Side-chain swaps in a minibinder against a MutT/nudix family protein

The target is a MutT/nudix family protein from Candidatus Giovannonibacteria.

Target sequence: MSKHATLALCFRNLEKGPQNTEILLVCEKKRLDDPKEDWMWSLPGGKCCNKKWLNVGCCPEKPEKTVVREVKEETGYRAKIKKPVSSQELTNPERQNKFMRYVYLIEVTGGKMLENKTPSGSNSPQWFKLSAIPRNLFYSHQNIIRDFFTKKLLRK

Starting binder sequence: MTEEELEEYAYSLFLLIRFGPNEEALKELEKVLKKLSPSQRKKVMKILDKFIKEAEKADKKKKKKKV

Backbone model:
């Protein structure tokens, strides 16, 4: 079984330019009992076949299925892939094993965004204007967003 | 450059300000800067200022804390 993780670039109104575009982010607070821990935002995404205790016989997902499944699970939206954006081999710092991280440009095709009702640190999806992306976004995800727009500009 | 391309350029500059510089991104953006006319540069700066002001407004909507 090959392991991978995926991240989704989900926009709306991307074709109308950055002043009118929104990006979909999710957040969590890992230590709910710690009043000093702040929420961290991230791109929607996750690992393939994340069935920890009952994963016997789990077939490896293809990355394209992983990202669509994770978007649905974390945001409530149904989605399809518009195109691949990047792939990168990374090392898990805790386990020192390698995995692939795939980034996809995603089109939301239906569904309803999950409501932000959980007080306990589950994912809370939200649309942000591109000018208002929160500063407490994971560093590697900031880089993905910056690189996406830099490369989009230079493609022509 | 089209109006859309100037807006995208301005946003790329904004991301360097907001998320910090990246050496590869700076090199690519310098190439574009050299191709802009003075009027295009003024338009880019106007759009960039708009992004900065919107970001500042969004940052202020974070709670005033309670101490």
């Amino acid at each position: 079984m090959s392991k991978h993780a995926t991240l989704a670039l989900c926009f709306r109104n991307l074709e109308k330019g950055p002043q009118n575009t929104e990006i979909l982010l999710v957040c969590e607070k890992k230590r709910l009992d710690d009043p000093k821990e702040d929420w961290m935002w991230s791109l929607p995404g996750g690992k393939c076949c994340n069935k920890k205790w009952l994963n016997v016989g789990c077939c490896p997902e293809k990355p394209e299925k992983t990202v669509v499944r994770e978007v649905k699970e974390e945001t409530g939206y149904r989605a399809k892939i518009k195109k691949p954006v990047s792939s990168q081999e990374l090392t898990n710092p805790e386990r020192q094993n390698k995995f692939m991280r795939y980034v996809y440009l995603i089109e939301v095709t239906g569904g309803k965004m999950l409501e932000n009702k959980t007080p306990s640190g589950s994912n809370s999806p939200q649309w942000f204007k591109l000018s208002a992306i929160p500063r407490n976004l994971f560093y590697s995800h900031q880089n993905i967003i910056r690189d996406f727009f830099t490369k989009k500009l230079l493609r022509k | 450059m089209t109006e859309e391309e100037l807006e995208e350029y301005a946003y790329s500059l904004f991301l360097l300000i907001r998320f910090g510089p990246n050496e590869e991104a700076l090199k690519e953006l310098e190439k574009v800067l050299k191709k802009l006319s003075p009027s295009q540069r003024k338009k880019v700066m106007k759009i960039l200022d708009k992004f900065i002001k919107e970001a500042e407004k969004a940052d202020k909507k974070k709670k005033k804390k309670k101490v």

Every structure and every effect on binding described here is a computed prediction, not a measurement.

The first step makes the swap Ser12Leu in the binder's first helix, and predicted affinity rises. Serine only grazes the target's Phe149, Thr150 and Leu153, whereas leucine settles against Thr150. A larger nonpolar side chain probably suits this mostly hydrophobic face of a target helix better than a small hydroxyl does. Nearby, the binder's Glu5 and Glu8 also engage target Lys156. The swap is kept, and this design becomes the baseline, the best so far and the one on which further swaps are made.

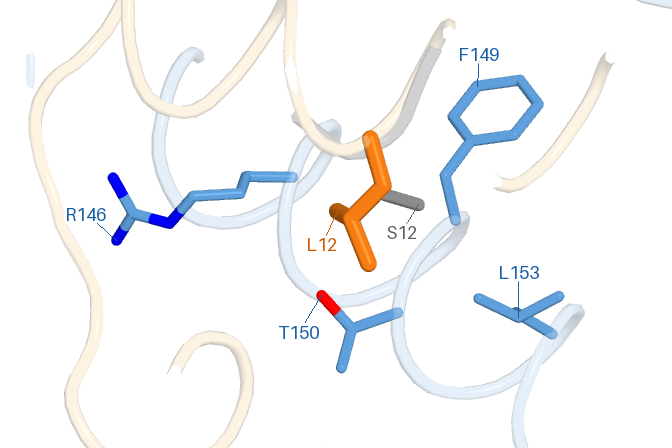
Ser12Leu beside target Phe149, Thr150 and Leu153, with the old side chain in gray, the new one in orange and target residues in blue. Here and below, any dashes link polar atoms that lie close in one sampled model; some don't hold up in repeat predictions, and the text doesn't count them.

With Tyr11Gln, one position away, the modelled interaction gets weaker. Tyrosine lies against the target's Pro18, Leu130 and Phe149 and forms a hydrogen bond to the backbone of Leu130. Glutamine still reaches the proline and the leucine, but gives up both Phe149 and the hydrogen bond. A flexible amide seems a poor substitute for a rigid ring that holds a hydroxyl in place. The baseline keeps Tyr11.

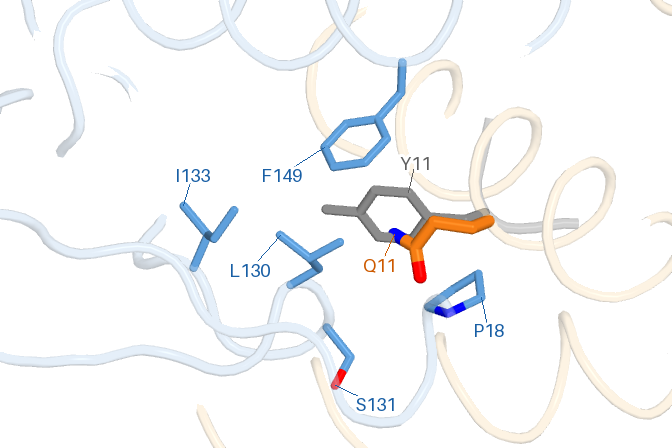
Tyr11Gln among the target's Pro18, Leu130 and Phe149.

Phe19Gly, at the end of the first helix, is predicted to be damaging. The phenyl ring rests on target Ile133, Gln142 and Ile145, while the residue's backbone forms a hydrogen bond with target Arg146. Glycine makes no lasting contact, and the neighboring binder residue, Arg18, loses its hydrogen bond to the Ile133 backbone. The likely cost is having no side chain to reach the target, perhaps compounded by glycine's tendency to loosen a helix. The swap is dropped.

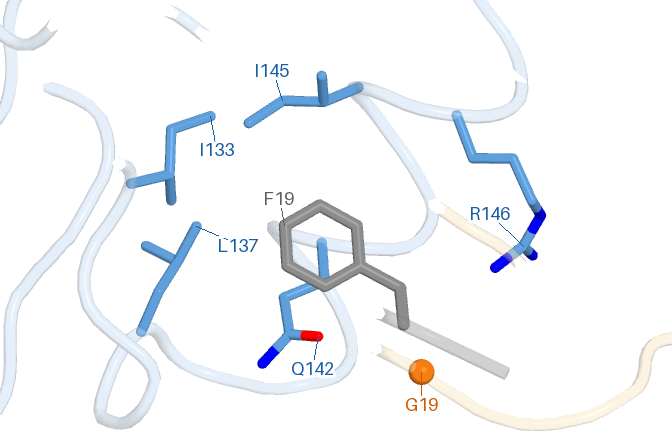
Phe19Gly with target Ile133, Gln142, Ile145 and Arg146.

The next step, Tyr11Trp, is computed to be unfavorable. Tryptophan meets the same target residues as tyrosine, namely Pro18, Leu130 and Phe149, but the hydrogen bond to the Leu130 backbone is gone. Glutamine loses that bond too, so the two results together suggest that aromatic bulk is not enough here and that the placement of the hydroxyl matters. Tyrosine stays.

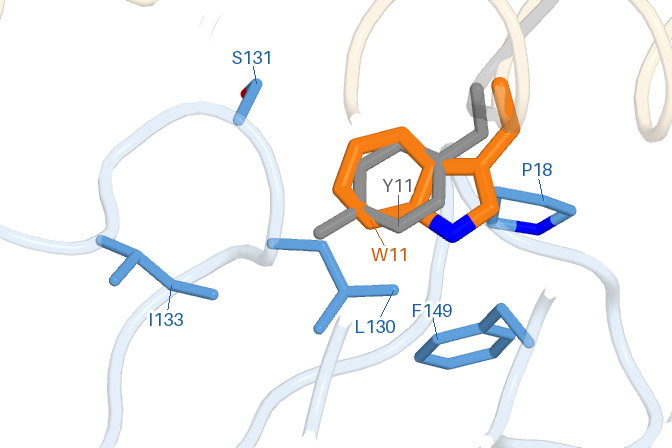
Tyr11Trp shown against target Pro18, Leu130 and Phe149.

Glu7Gln in the first helix and Lys43Arg in the third, made together, leave predicted affinity about where it was. Glu7 lies along the target loop formed by Gly17, Pro18 and Gln19, with a hydrogen bond to the backbone of Gln19. Glutamine stays against Pro18 and Gln19 but loses Gly17 and that bond. At binder position 43, lysine has no stable partner on the target, and arginine merely brushes Gln19. These small shifts bring no net benefit, and neither swap is carried forward.

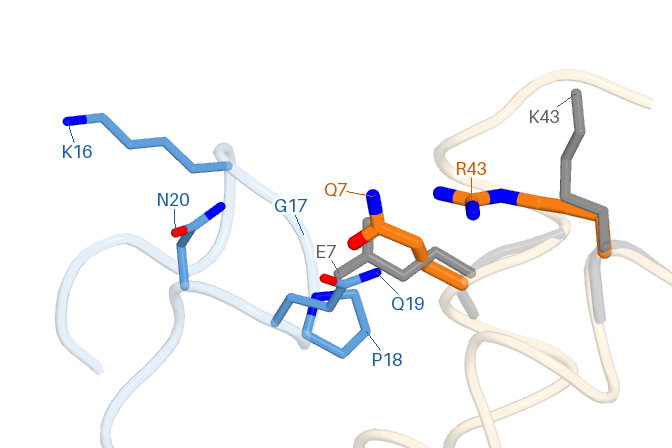
Glu7Gln and Lys43Arg near the target loop from Lys16 to Asn20.

The pair Glu7Tyr and Glu8Arg is predicted to be tolerated, without gain. Tyrosine preserves the contacts with target Pro18 and Gln19, though not the backbone hydrogen bond. The charge reversal at binder position 8 removes salt bridges to target Lys152 and Lys156, leaving an arginine that only skims Pro18. Salt bridges exposed to water often contribute little, which may be the case here, although one swap could also be offsetting the other. The baseline is unchanged.

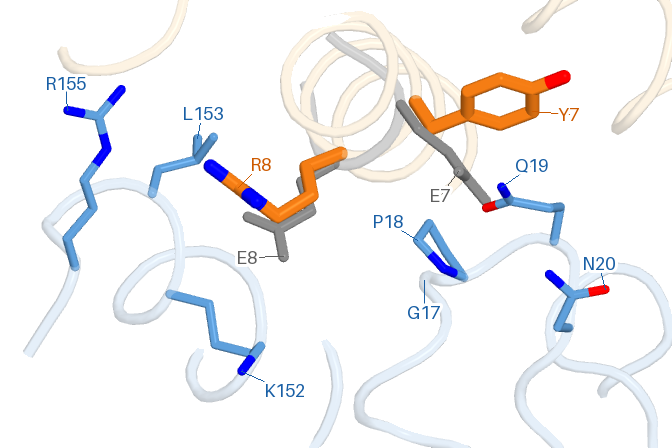
Glu7Tyr and Glu8Arg with target Pro18, Gln19 and Lys152.

When Phe14Thr and Leu15Met are introduced in the first helix, predicted affinity falls sharply. Phe14 leans on target Ser131, while the shorter threonine holds no target contact. Leu15 touches target Arg146 and Phe149, and methionine shifts to Ile145 and Arg146. The binder's Glu7 also loses part of its hold on the target loop. Replacing a large ring with a small, beta-branched residue may disturb both the helix and its seating, but the two swaps are not tested separately, so neither can take the blame alone. Both are discarded.

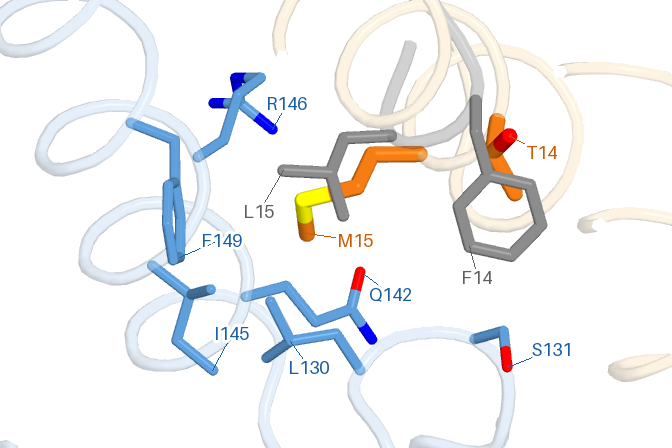
Phe14Thr and Leu15Met facing target Ser131, Ile145, Arg146 and Phe149.

Ile17Glu in the first helix, combined with Ala25Leu in the second, is predicted to be advantageous. Isoleucine has no regular contact with the target, whereas glutamate forms a salt bridge with its Arg135. Alanine scarcely reaches target Thr150, whereas leucine lies against target Arg146, whose long side chain offers nonpolar surface as well as charge. The binder's Leu12 now also meets target Phe149 and Leu153, although its Leu15 and Leu16 give up contacts. Charge pairing, added nonpolar contact or both could account for the gain. Both swaps join Ser12Leu in the new baseline.

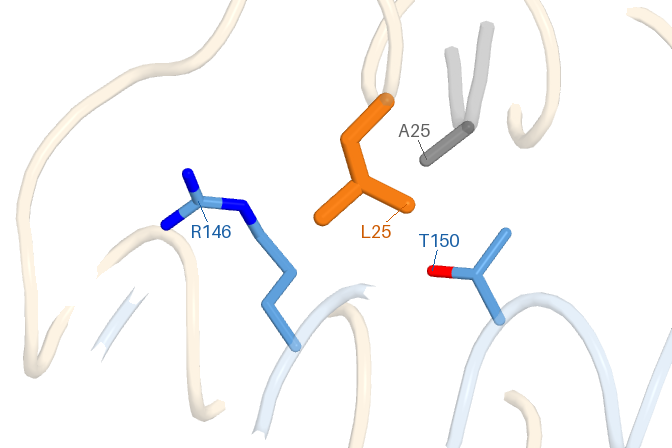
Ala25Leu next to target Arg146 and Thr150.

Tyr9Arg, in the first helix, makes the modelled interaction weaker. Both side chains rest on target Leu153, so the local contacts do not explain the difference. One possibility is that a positive charge is unwelcome near a stretch of target that carries Lys152, Arg155 and Lys156. Farther off, the salt bridge between binder Glu17 and target Arg135 also disappears. Tyr9 is retained.

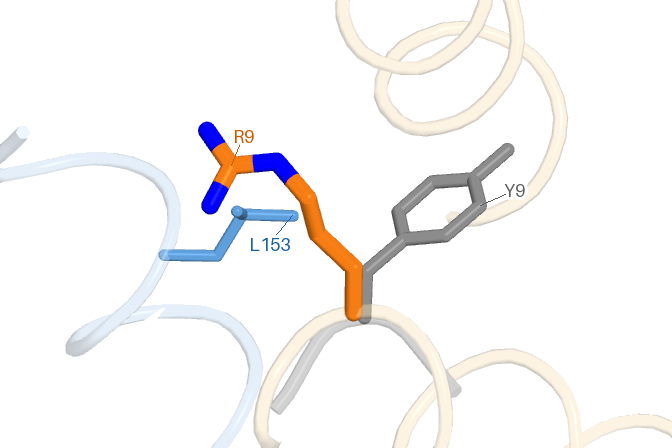
Tyr9Arg beside target Leu153.

Glu7Gln, now made on its own, is computed to be neutral. Glutamine loses touch with target Gly17 but remains against Pro18 and Gln19, and this time it preserves the hydrogen bond to the Gln19 backbone. That loop apparently has no need for a negative charge at binder position 7. With nothing gained, the baseline keeps glutamate.

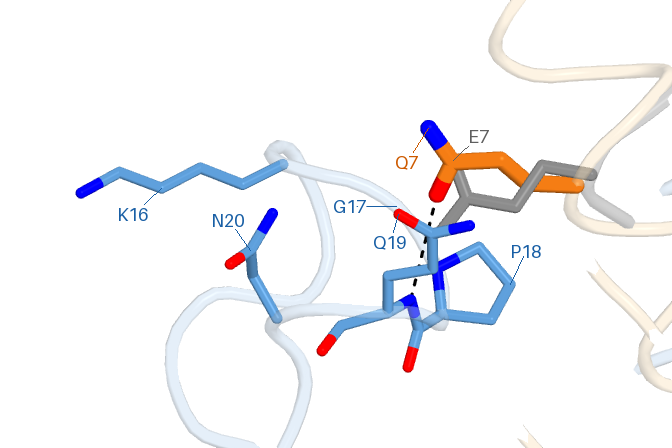
Glu7Gln along the target's Gly17, Pro18 and Gln19.

In the loop after the binder's first helix, Asn22Tyr leaves the modelled interaction about as strong as before. Asparagine and tyrosine both lie against target Arg146, and the rest of the interface is undisturbed. There seems to be room for the ring, but it finds no new partner, and the swap is not adopted.

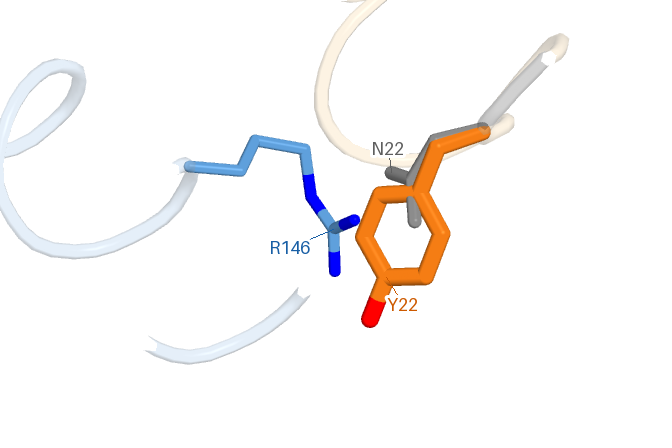
Asn22Tyr alongside target Arg146.

Predicted affinity holds steady with Glu4Lys, near the start of the first helix, and Glu28Val, in the second. Binder position 4 trades a salt bridge with target Lys152 for a hydrogen bond to the backbone of target Glu15. Valine sits against target Thr150 and Leu154, where glutamate only grazes the latter, while binder Asn22 parts from target Arg146. The gains and losses may cancel, or these outlying contacts may count for little. Neither swap is kept.

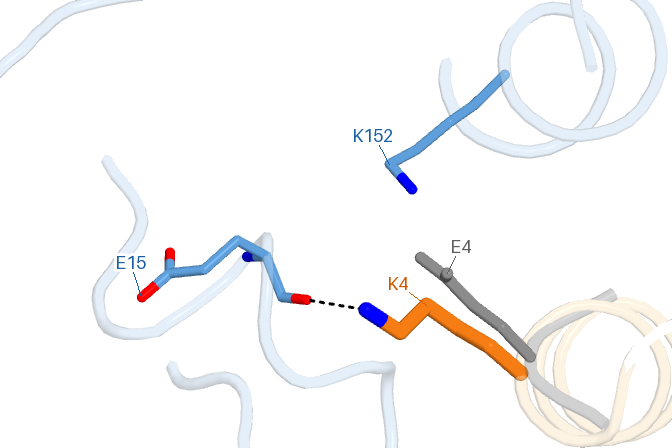
Glu4Lys with the target's Glu15 and Lys152.

Glu54Gln, in the third helix, is predicted to be tolerated. Glutamine reproduces what glutamate does, touching target Ser131 and forming a hydrogen bond with it. A serine can pair with either a carboxylate or an amide, which plausibly explains why the charge is dispensable. The baseline stays as it is.

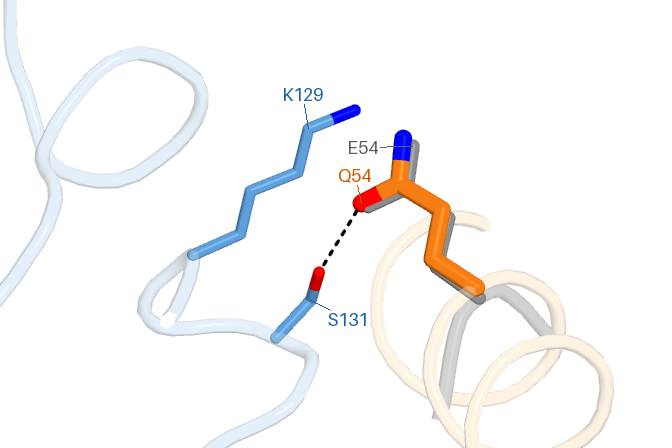
Glu54Gln near target Lys129 and Ser131.

About a turn back along the same helix, Phe51Tyr has no appreciable effect on predicted affinity. Phenylalanine spans two target loops, touching Pro18 and Gln19 in one and Ser131 in the other. Tyrosine loses Pro18 but still reaches both loops, so either aromatic ring appears able to fill this role. Phe51 remains.

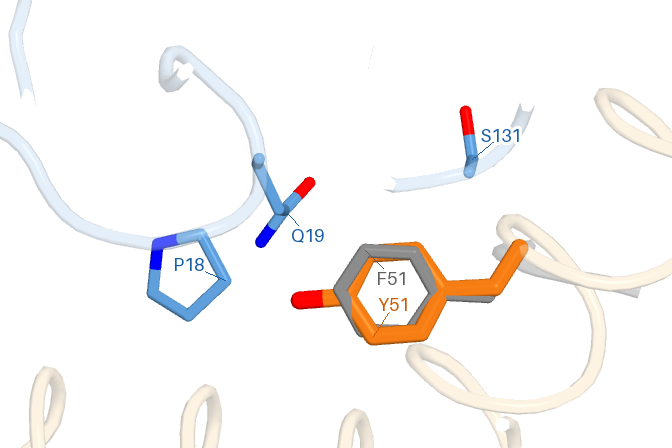
Phe51Tyr among target Pro18, Gln19 and Ser131.

Arg18Trp in the first helix, together with Lys62Asp in the third, is computed to be unfavorable. Tryptophan keeps the hydrogen bonds that this position makes to the target's Ile133 backbone and to Arg135, and it removes a close approach of like charges. However, it no longer nestles against Ile133, and binder Glu17 loses its salt bridge to Arg135. Lys62 has only a glancing contact with target Pro134, and aspartate has no steady one. The flexible arginine may fit this loop better than a rigid indole, though the paired swaps leave the cause open. Both are set aside.

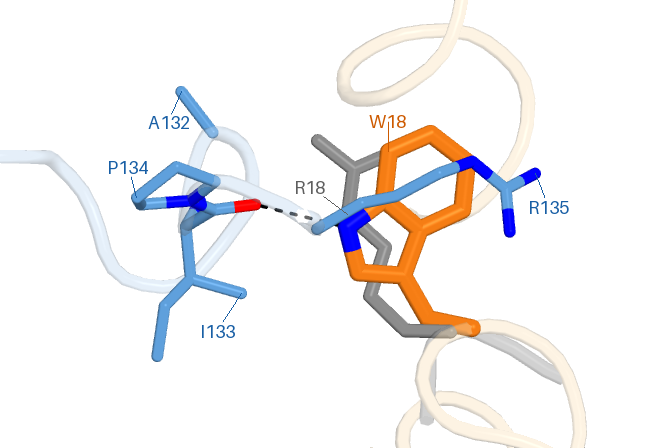
Arg18Trp at the target loop from Ala132 to Arg135.

With Phe14Ser and Phe51Ser, the modelled interaction gets much weaker. In the baseline these rings converge on target Ser131 from the first and third helices, and Phe51 also covers target Pro18 and Gln19. The double serine variant cannot be placed reliably on the target, so no new contacts can be read from it. Losing both rings probably removes nonpolar surface that supports the interface and perhaps the binder's own fold. The baseline keeps both phenylalanines.

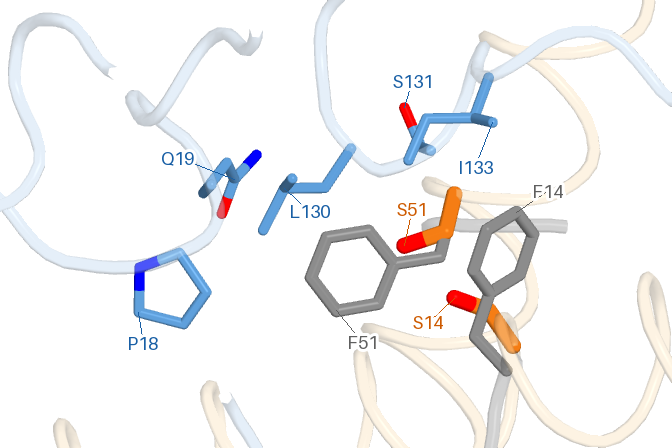
Phe14Ser and Phe51Ser with target Pro18, Gln19, Leu130 and Ser131.

Phe19Glu and Glu54Asp together are predicted to be tolerated. At binder position 19, the ring's contacts with target Ile133, Leu137 and Gln142 give way to a salt bridge with target Arg146. The shorter Asp54 loses the hydrogen bond to target Ser131, and the bridge from binder Glu17 to target Arg135 is lost as well. Set beside the glycine result, this suggests that position 19 can serve through either nonpolar contact or charge pairing, provided it has a side chain that reaches the target. Neither swap is carried forward.

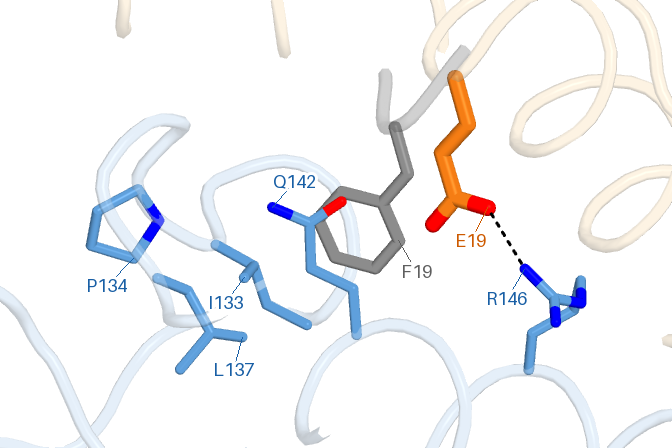
Phe19Glu facing target Ile133, Leu137, Gln142 and Arg146.

The best design overall carries Ser12Leu, Ile17Glu and Ala25Leu. Its predicted affinity is higher than that of the starting binder, and its interface is modelled with confidence.

Final binder sequence: MTEEELEEYAYLLFLLERFGPNEELLKELEKVLKKLSPSQRKKVMKILDKFIKEAEKADKKKKKKKV

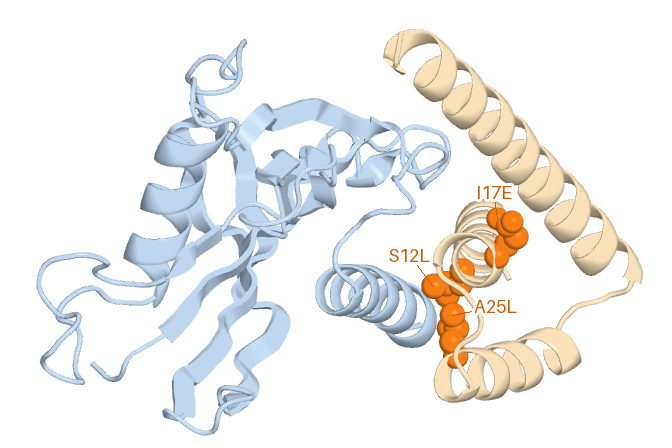
The whole final complex, with the target in pale blue, the binder in pale orange and the side chains changed by Ser12Leu, Ile17Glu and Ala25Leu as orange spheres.

The predictions favor a binder whose first helix carries most of the interface. Position 11 does best with tyrosine, which covers target Pro18, Leu130 and Phe149 while bonding to the Leu130 backbone. Position 12 prefers leucine to serine against target Phe149, Thr150 and Leu153, and position 9 prefers tyrosine to arginine. Glutamate at 17 and leucine at 25, facing target Arg135 and Arg146, are favored as a pair. Position 19 needs a side chain that engages the target, with phenylalanine and, in one combination, glutamate both serving. On the evidence of paired swaps, the binder's Phe14, Leu15 and Arg18 are worth keeping, as is an aromatic ring at 51.

Binder positions 4, 7, 8, 22, 28, 43 and 54 accept the swaps tried with little predicted change, even where salt bridges are lost. What the predictions disfavor is replacing Tyr11 with a residue that loses its hydrogen bond, putting glycine at 19 or arginine at 9, and above all making combined swaps that exchange the aromatic rings around target Ser131 for small polar side chains.